Minibinder mutations against an HMA domain-containing protein

The target is an HMA domain-containing protein from Candidatus Moranbacteria.

Target sequence: MVGCCGCLSLPAEGNPDGPCLISFEFERLGRKVVIMKHGGECVECAEERFRAVFEKYEGVFITVEGGKISVDRSYYLTAKETHHSYAKEMDMLLEALNVRV

Starting minibinder: SAERVQRLRMRLTRLVYNAAKKNGVRSADEAFALLRDEIAEIRRELAEEVGSGRRAYRMVRRNVRKTVRIYRRLQRQ

Computed backbone of the complex, before any changes:
């Protein structure tokens, strides 16, 4: 069943619930973001997962003001090296937000 | 939970980073001295999450040492 997915790409034949890229309007910035939906995850769940990650790091190394994103580069680099387990999530967040550090 | 542990570790990293940047903390010992009460609170919360005070202490000590060391190294570049 393809029903809850607004996938930008269709899953491969034989794996209809596979991971895919999705696009949605991110209310905090008033623009689209692109993320990877997990296999078996609905679009709505993937969007909420992204919002949870954004909330986690807002006020930590990213700040949003008037629809613009600011990144504390010194903290971001320090935190990434202090906790390698967070590095992937932080980098994926910045990629989805289309922010260059 | 793993999520709560991650948030506590990030909170600790921010706290130590701010001390290094704003107060000139140069070592883990200085950070512990300056931030005693704040670190103790995070340590208690972390101990609840991981079920071990000893493990929480080690995690905090490592986090503080790494944060100070890494910040200072990056400032020298």
């Amino acid at each position: 069943m393809v029903g809850c997915c607004g996938c930008l790409s269709l899953p491969a034949e034989g794996n209809p619930d596979g991971p895919c890229l999705i696009s949605f309007e991110f209310e905090r910035l008033g623009r689209k973001v692109v993320i990877m939906k997990h296999g078996g995850e609905c679009v709505e769940c993937a969007e909420e997962r992204f919002r949870a990650v954004f909330e986690k790091y807002e006020g930590v190394f990213i700040t949003v003001e008037g629809g613009k994103i600011s990144v504390d580069r010194s903290y971001y680099l320090t935190a990434k090296e202090t906790h390698h387990s967070y590095a992937k999530e932080m980098d994926m967040l910045l990629e989805a937000l289309n922010v260059r550090v | 939970s793993a999520e709560r542990v991650q948030r506590l570790r990030m909170r600790l990293t921010r706290l130590v980073y701010n001390a290094a940047k704003k107060n000139g903390v140069r070592s883990a010992d200085e950070a512990f001295a300056l931030l005693r009460d704040e670190i103790a609170e995070i340590r208690r919360e972390l101990a609840e999450e991981v079920g071990s005070g000893r493990r929480a202490y080690r995690m905090v000590r490592r986090n503080v040492r790494k944060t100070v060391r890494i910040y200072r190294r990056l400032q020298r570049q």

All structures and binding outcomes here come from computational prediction, not from measurement.

1. Y17Q in binder helix 1, paired with L74R in helix 3, is predicted to bind far worse than the parent, the starting design. In the parent, Y17 hydrogen bonds to target S74 and rests against S74, Y75 and T78, while L74 lies against target L77 and T78. Both mutations exchange a largely nonpolar surface for a flexible, polar one. The variant has no reliable placement on the target, so its contacts are unknown.

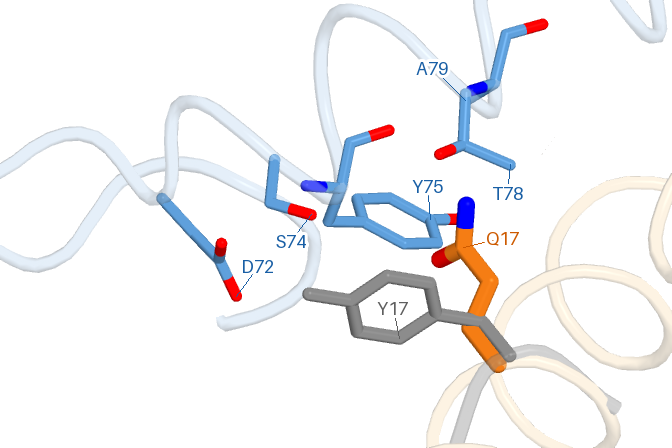
Y17Q on the parent's pose near target S74, Y75 and T78, with the old side chain gray, the new one orange and target residues blue. Dashes in these pictures mark polar contacts in a single prediction; the discussion ignores those that don't recur across predictions.

2. R9Q with Y17L, both in helix 1, comes out behind in the prediction. The parent's R9 leans on target H83 and hydrogen bonds to it. Glutamine is shorter and uncharged, and leucine at 17 has no hydroxyl to offer target S74. Either change could matter, and the modelled complex is too uncertain to separate them.

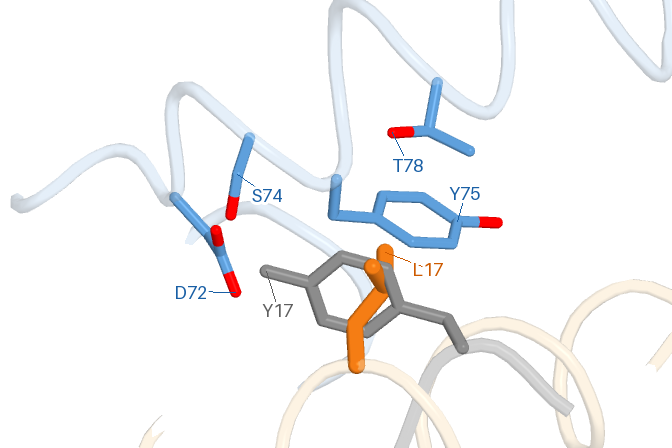
Y17L with target D72, S74, Y75 and T78.

3. Y17W and T67Y together are predicted to be very harmful. T67, in helix 3, only grazes target T78 and T82 in the parent. Both replacements add bulk near target T78, so crowding is possible, though there is no dependable binding geometry to confirm it.

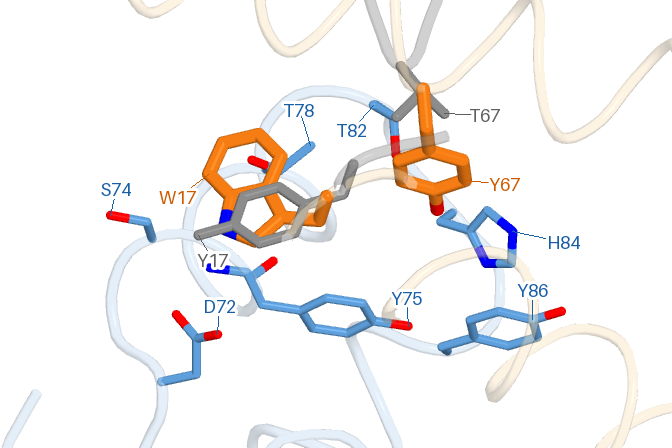
Y17W and T67Y with target residues including S74, Y75, T78 and T82.

4. The variant carrying T13I and Y17R is a much poorer predicted binder. In helix 1 of the parent, T13 sits against target T82 and H83 and hydrogen bonds to H83. Isoleucine cannot make that bond, and arginine puts a charge where the tyrosine ring lay. The prediction does not settle on a complex.

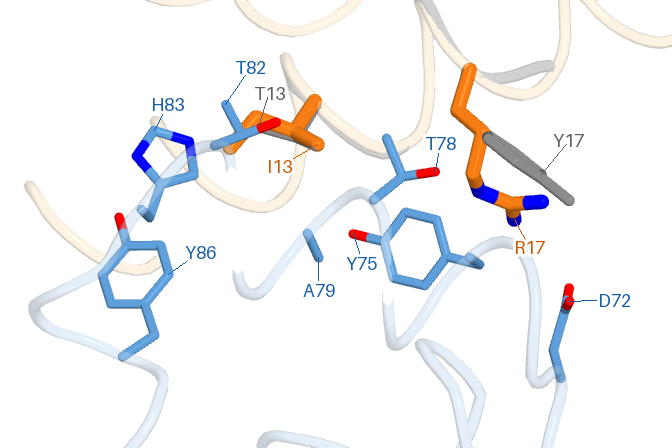
Y17R and T13I on the parent's pose, near target Y75, T78, T82 and H83.

5. M10L with K66H is predicted to bind worse. The parent's M10, in helix 1, contacts target H83 and Y86, and K66, in helix 3, lies along target T82 and hydrogen bonds to its backbone. Both new side chains are shorter and less flexible and may fit these partners less well, but their contacts cannot be read reliably.

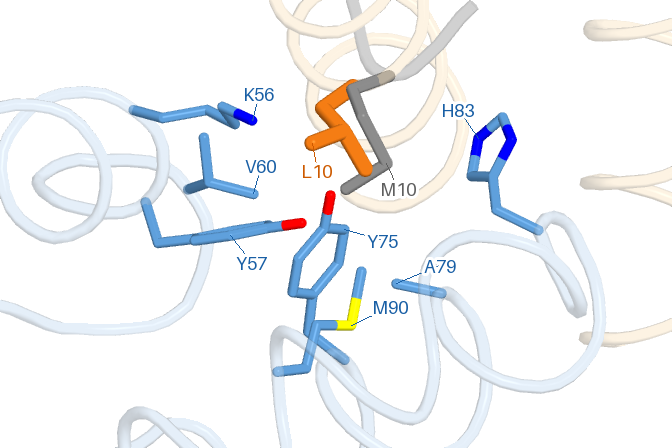
M10L among target residues including Y57, V60, A79, H83 and M90.

6. Y71P plus L74A, both in helix 3, falls far behind in the prediction, with no convincing docked arrangement. Y71 makes only slight contact with target S74 and T78, but proline lacks the backbone NH that a helix needs and may distort it. Alanine also removes most of the side chain that meets target L77 and T78.

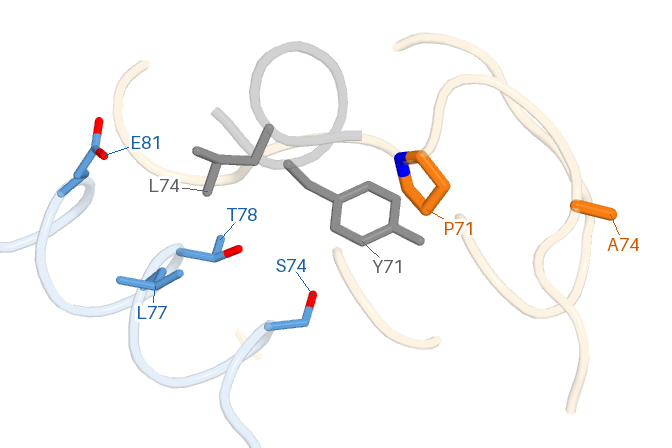
L74A and Y71P on the parent's pose, with target S74, L77, T78 and E81.

7. N63T and L74Q make a poorer predicted binder. N63, in helix 3, is at the fringe of the interface, just reaching target T82 and H83. Glutamine at 74 may cover target L77 and T78 less well than leucine, though the variant's position is too uncertain to tell.

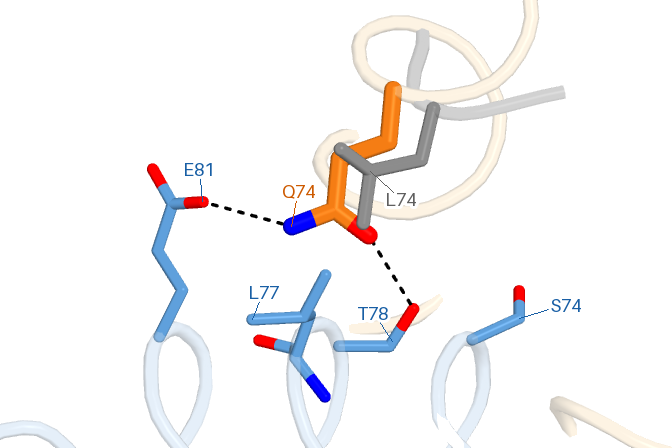
L74Q beside target S74, L77, T78 and E81.

8. T13R with R14K, neighbors in helix 1, is predicted to be strongly harmful. The parent's R14 forms a salt bridge with target D72, hydrogen bonds to the V60 backbone and rests on Y75. Lysine keeps the charge but lacks the flat guanidinium group that can bond in several directions. Arginine at 13 may also be too large beside target H83. No trustworthy complex emerges.

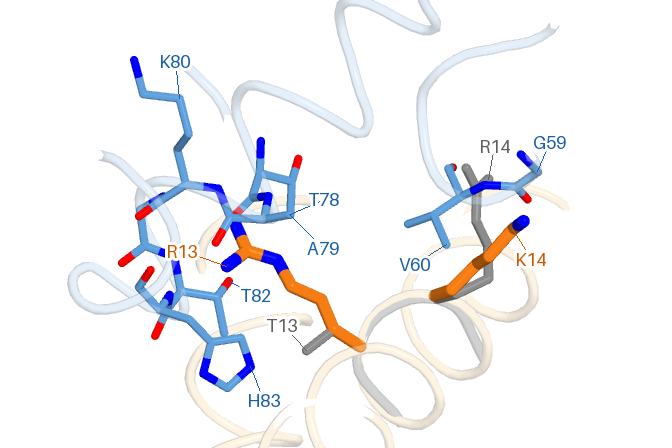
T13R and R14K on the parent's pose, near target V60, T82 and H83.

9. Q6V with Y17S, both in helix 1, is predicted to be harmless, roughly level with the parent, and is not carried forward. Q6 contacts and hydrogen bonds to target K56 and Y86. V6 loses the bonds but keeps the packing and adds target Y57, while S17 only brushes Y75. Binder R7 gains hydrogen bonds to the target backbone at E55, K56 and E58, whereas T13 leaves target T82 and R14 loses its salt bridge to D72. Y17 is therefore replaceable in this setting, perhaps because gains around binder positions 6 and 7 offset the losses.

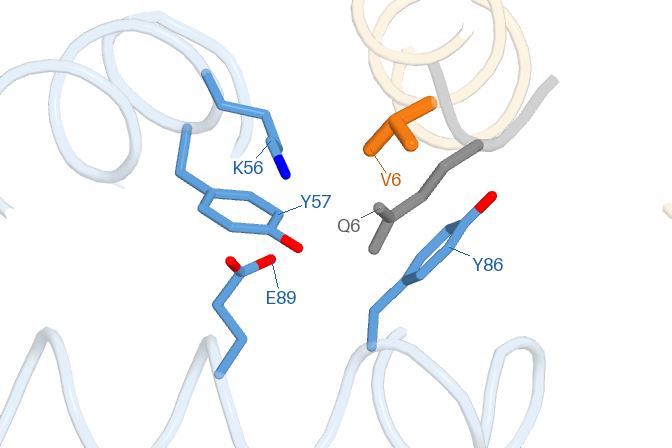
Q6V with target K56, Y57, Y86 and E89.

10. With Y17W and T67S, the binder is predicted to bind worse. Tryptophan lacks the tyrosine hydroxyl, and serine trims a residue that hardly meets target T78 and T82. The drop is smaller than in trial 3, suggesting that serine suits position 67 better than tyrosine does, although neither complex is well defined.

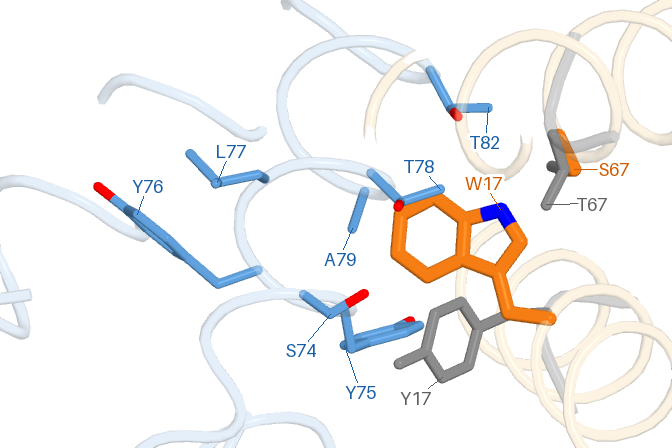
Y17W and T67S on the parent's pose, near target S74, Y75, T78 and T82.

11. Y17F combined with R73L is a far poorer predicted binder. Phenylalanine keeps the ring but drops the hydroxyl available to target S74, and leucine in helix 3 cannot form R73's salt bridge with target E81. Losing both polar links may be the cause, but the variant gives no firm placement to check.

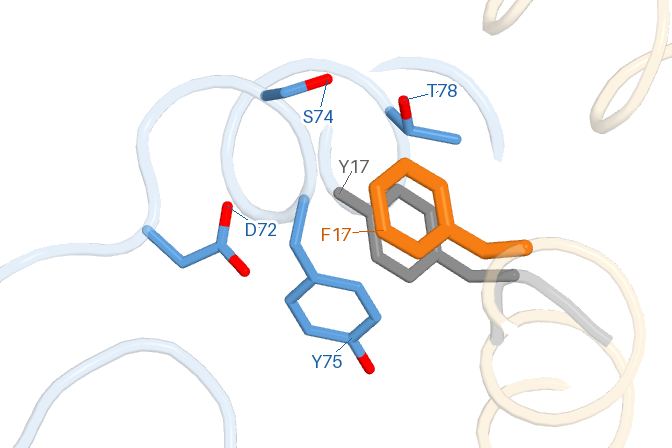
Y17F with target D72, S74, Y75 and T78.

12. M10F with L74R is predicted to bind far better, and the variant becomes the parent. F10 keeps methionine's contacts with target H83 and Y86, extends to Y57, V60, A79 and M90, and hydrogen bonds through its backbone to Y75. The ring appears to fill a largely hydrophobic pocket. R74 gives up target T78 but stays against L77 and adds a salt bridge to E81. Binder R9 gains a hydrogen bond to target Y86, while Q6 loses one there and T13 loses contact with T82. Neither mutation is tested alone, but L74R also appears in trial 1, so its presence does not guarantee a gain.

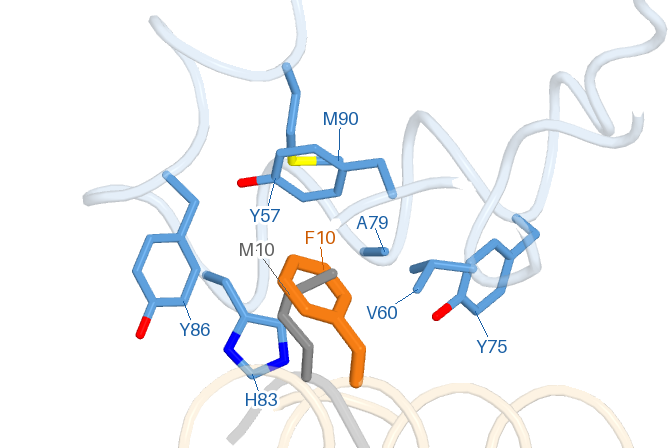
M10F surrounded by target Y57, V60, Y75, A79, H83, Y86 and M90.

13. R14E and R73E come out far behind the new parent in the prediction. These arginines pair with target D72 and E81, respectively. Glutamates would face acidic partners at both sites, so repulsion is a likely explanation, although the variant cannot be positioned with confidence.

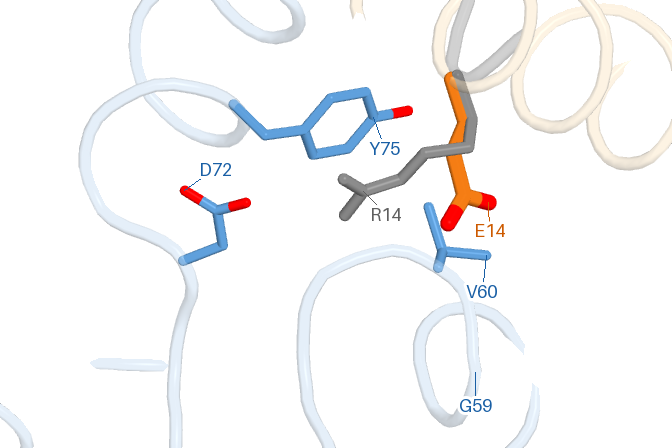
R14E on the parent's pose, with target G59, V60, D72 and Y75.

14. R14K with I70Q is predicted to bind much worse. In helix 3, I70 nestles against target T78, E81 and T82, where a polar glutamine may pack less well. Lysine again may fail to reproduce R14's contacts with target V60, D72 and Y75. The binding mode is unresolved, as it is with R14K in trial 8.

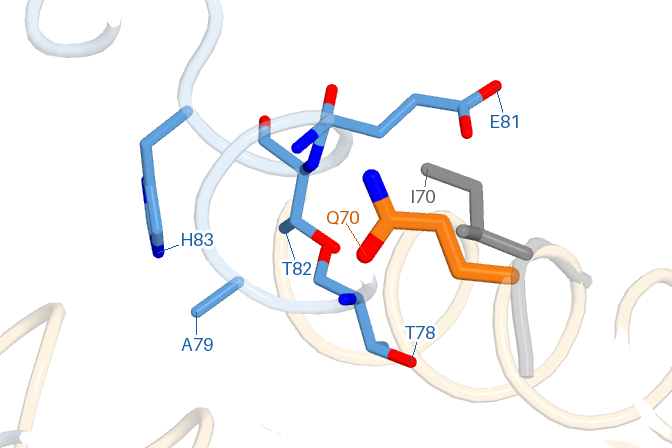
I70Q on the parent's pose, near target T78, E81 and T82.

15. F10L plus T67I is predicted to be very harmful, and yields no credible complex. Leucine is hydrophobic but smaller than phenylalanine, so it probably underfills the pocket around target V60, A79 and M90. Isoleucine may contribute too, by adding bulk where T67 skims target T78 and T82.

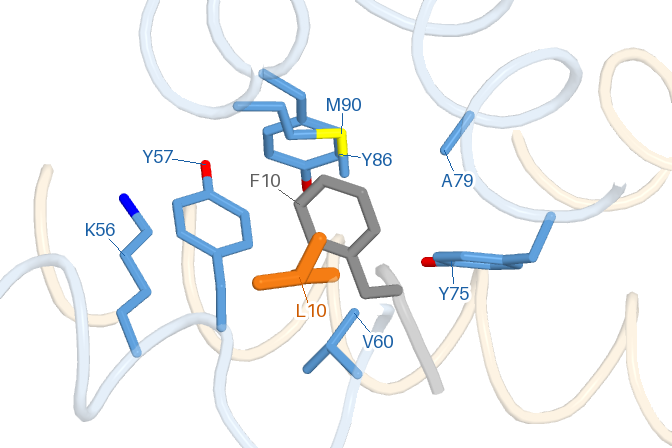
F10L with target residues including Y57, V60, A79, Y86 and M90.

16. F10L with R14Q also makes a much poorer predicted binder. Here the contacts are readable: L10 retains target Y57, H83, Y86 and the bond to Y75, but loses V60, A79 and M90. Q14 still rests on target Y75 and bonds to the G59 and V60 backbone, but has no salt bridge to D72. Binder T13 also loses contact with target Y75. New hydrogen bonds from binder Q6 to target K56 and E89, and from Y17 to target D72, apparently do not compensate.

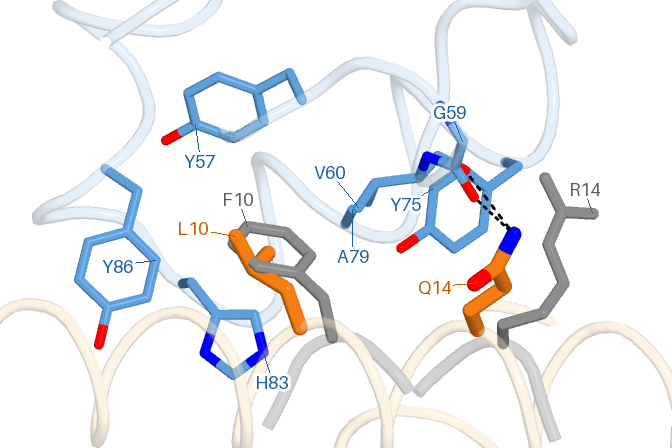
F10L and R14Q with target residues including G59, V60, Y75, A79 and Y86.

17. A2S with Q6M, both in helix 1, is predicted to be helpful and is kept. Position 2 has no consistent target contact before or after. The parent's Q6 touches target K56 and Y86 and hydrogen bonds to Y57, whereas M6 packs against all of them, plausibly because its flexible, nonpolar chain suits the rings and the lysine's hydrocarbon stem. Binder E3 gains contact with target K56, and R7 bonds to the E58 backbone. The R9 bond to target Y86, the T13 contact with Y75 and the R14 bond to V60 are lost. The contacts point to Q6M, though it is not isolated.

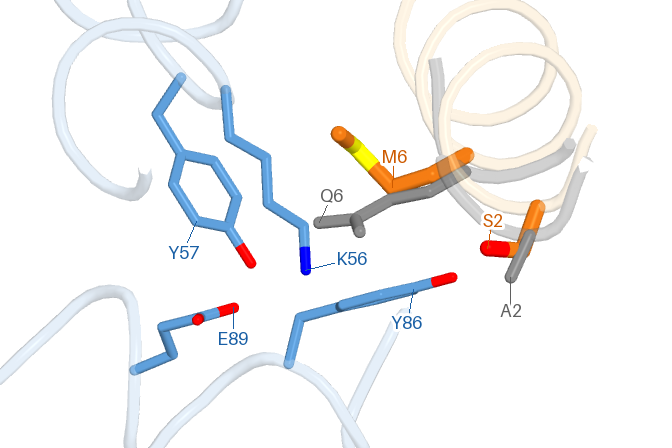
Q6M and A2S with target K56, Y57, Y86 and E89.

The best design comes from trial 17 and carries A2S, Q6M, M10F and L74R. It has a confidently modelled interface and is predicted to bind far better than the start.

Final sequence: SSERVMRLRFRLTRLVYNAAKKNGVRSADEAFALLRDEIAEIRRELAEEVGSGRRAYRMVRRNVRKTVRIYRRRQRQ

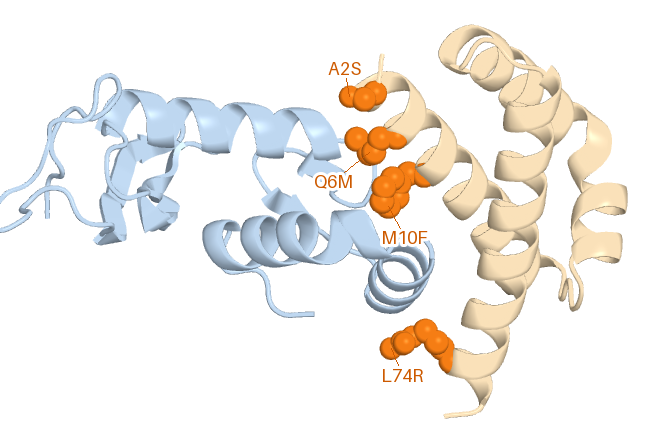
The final complex, with the target pale blue, the binder pale orange and side chains that differ from the start as orange spheres.

On binder helix 1, the predictions favor an aromatic ring at position 10, filling the pocket of target V60, A79, H83, Y86 and M90, and a nonpolar side chain at 6, against target K56, Y57 and Y86. R7 bonds to the nearby target backbone, R9 and the small, polar T13 meet target H83, and Y17 combines packing on target Y75 and T78 with hydrogen bonds to D72 and S74. Arginine is favored at 14: every variant replacing it is predicted to bind far worse, although the final model shows it only resting on target Y75.

On helix 3, the favored pattern is a long lysine at 66 reaching the target T82 backbone, a hydrophobic residue at 70 against target T78 and T82, and arginines at 73 and 74 paired with target E81.

The predictions argue against leucine at 10, acidic residues facing target D72 or E81, bulk at 67 and proline within helix 3. Replacing Y17 is risky, with serine alongside Q6V the only tolerated case. Because all mutations come in pairs, these single-position preferences remain inferences.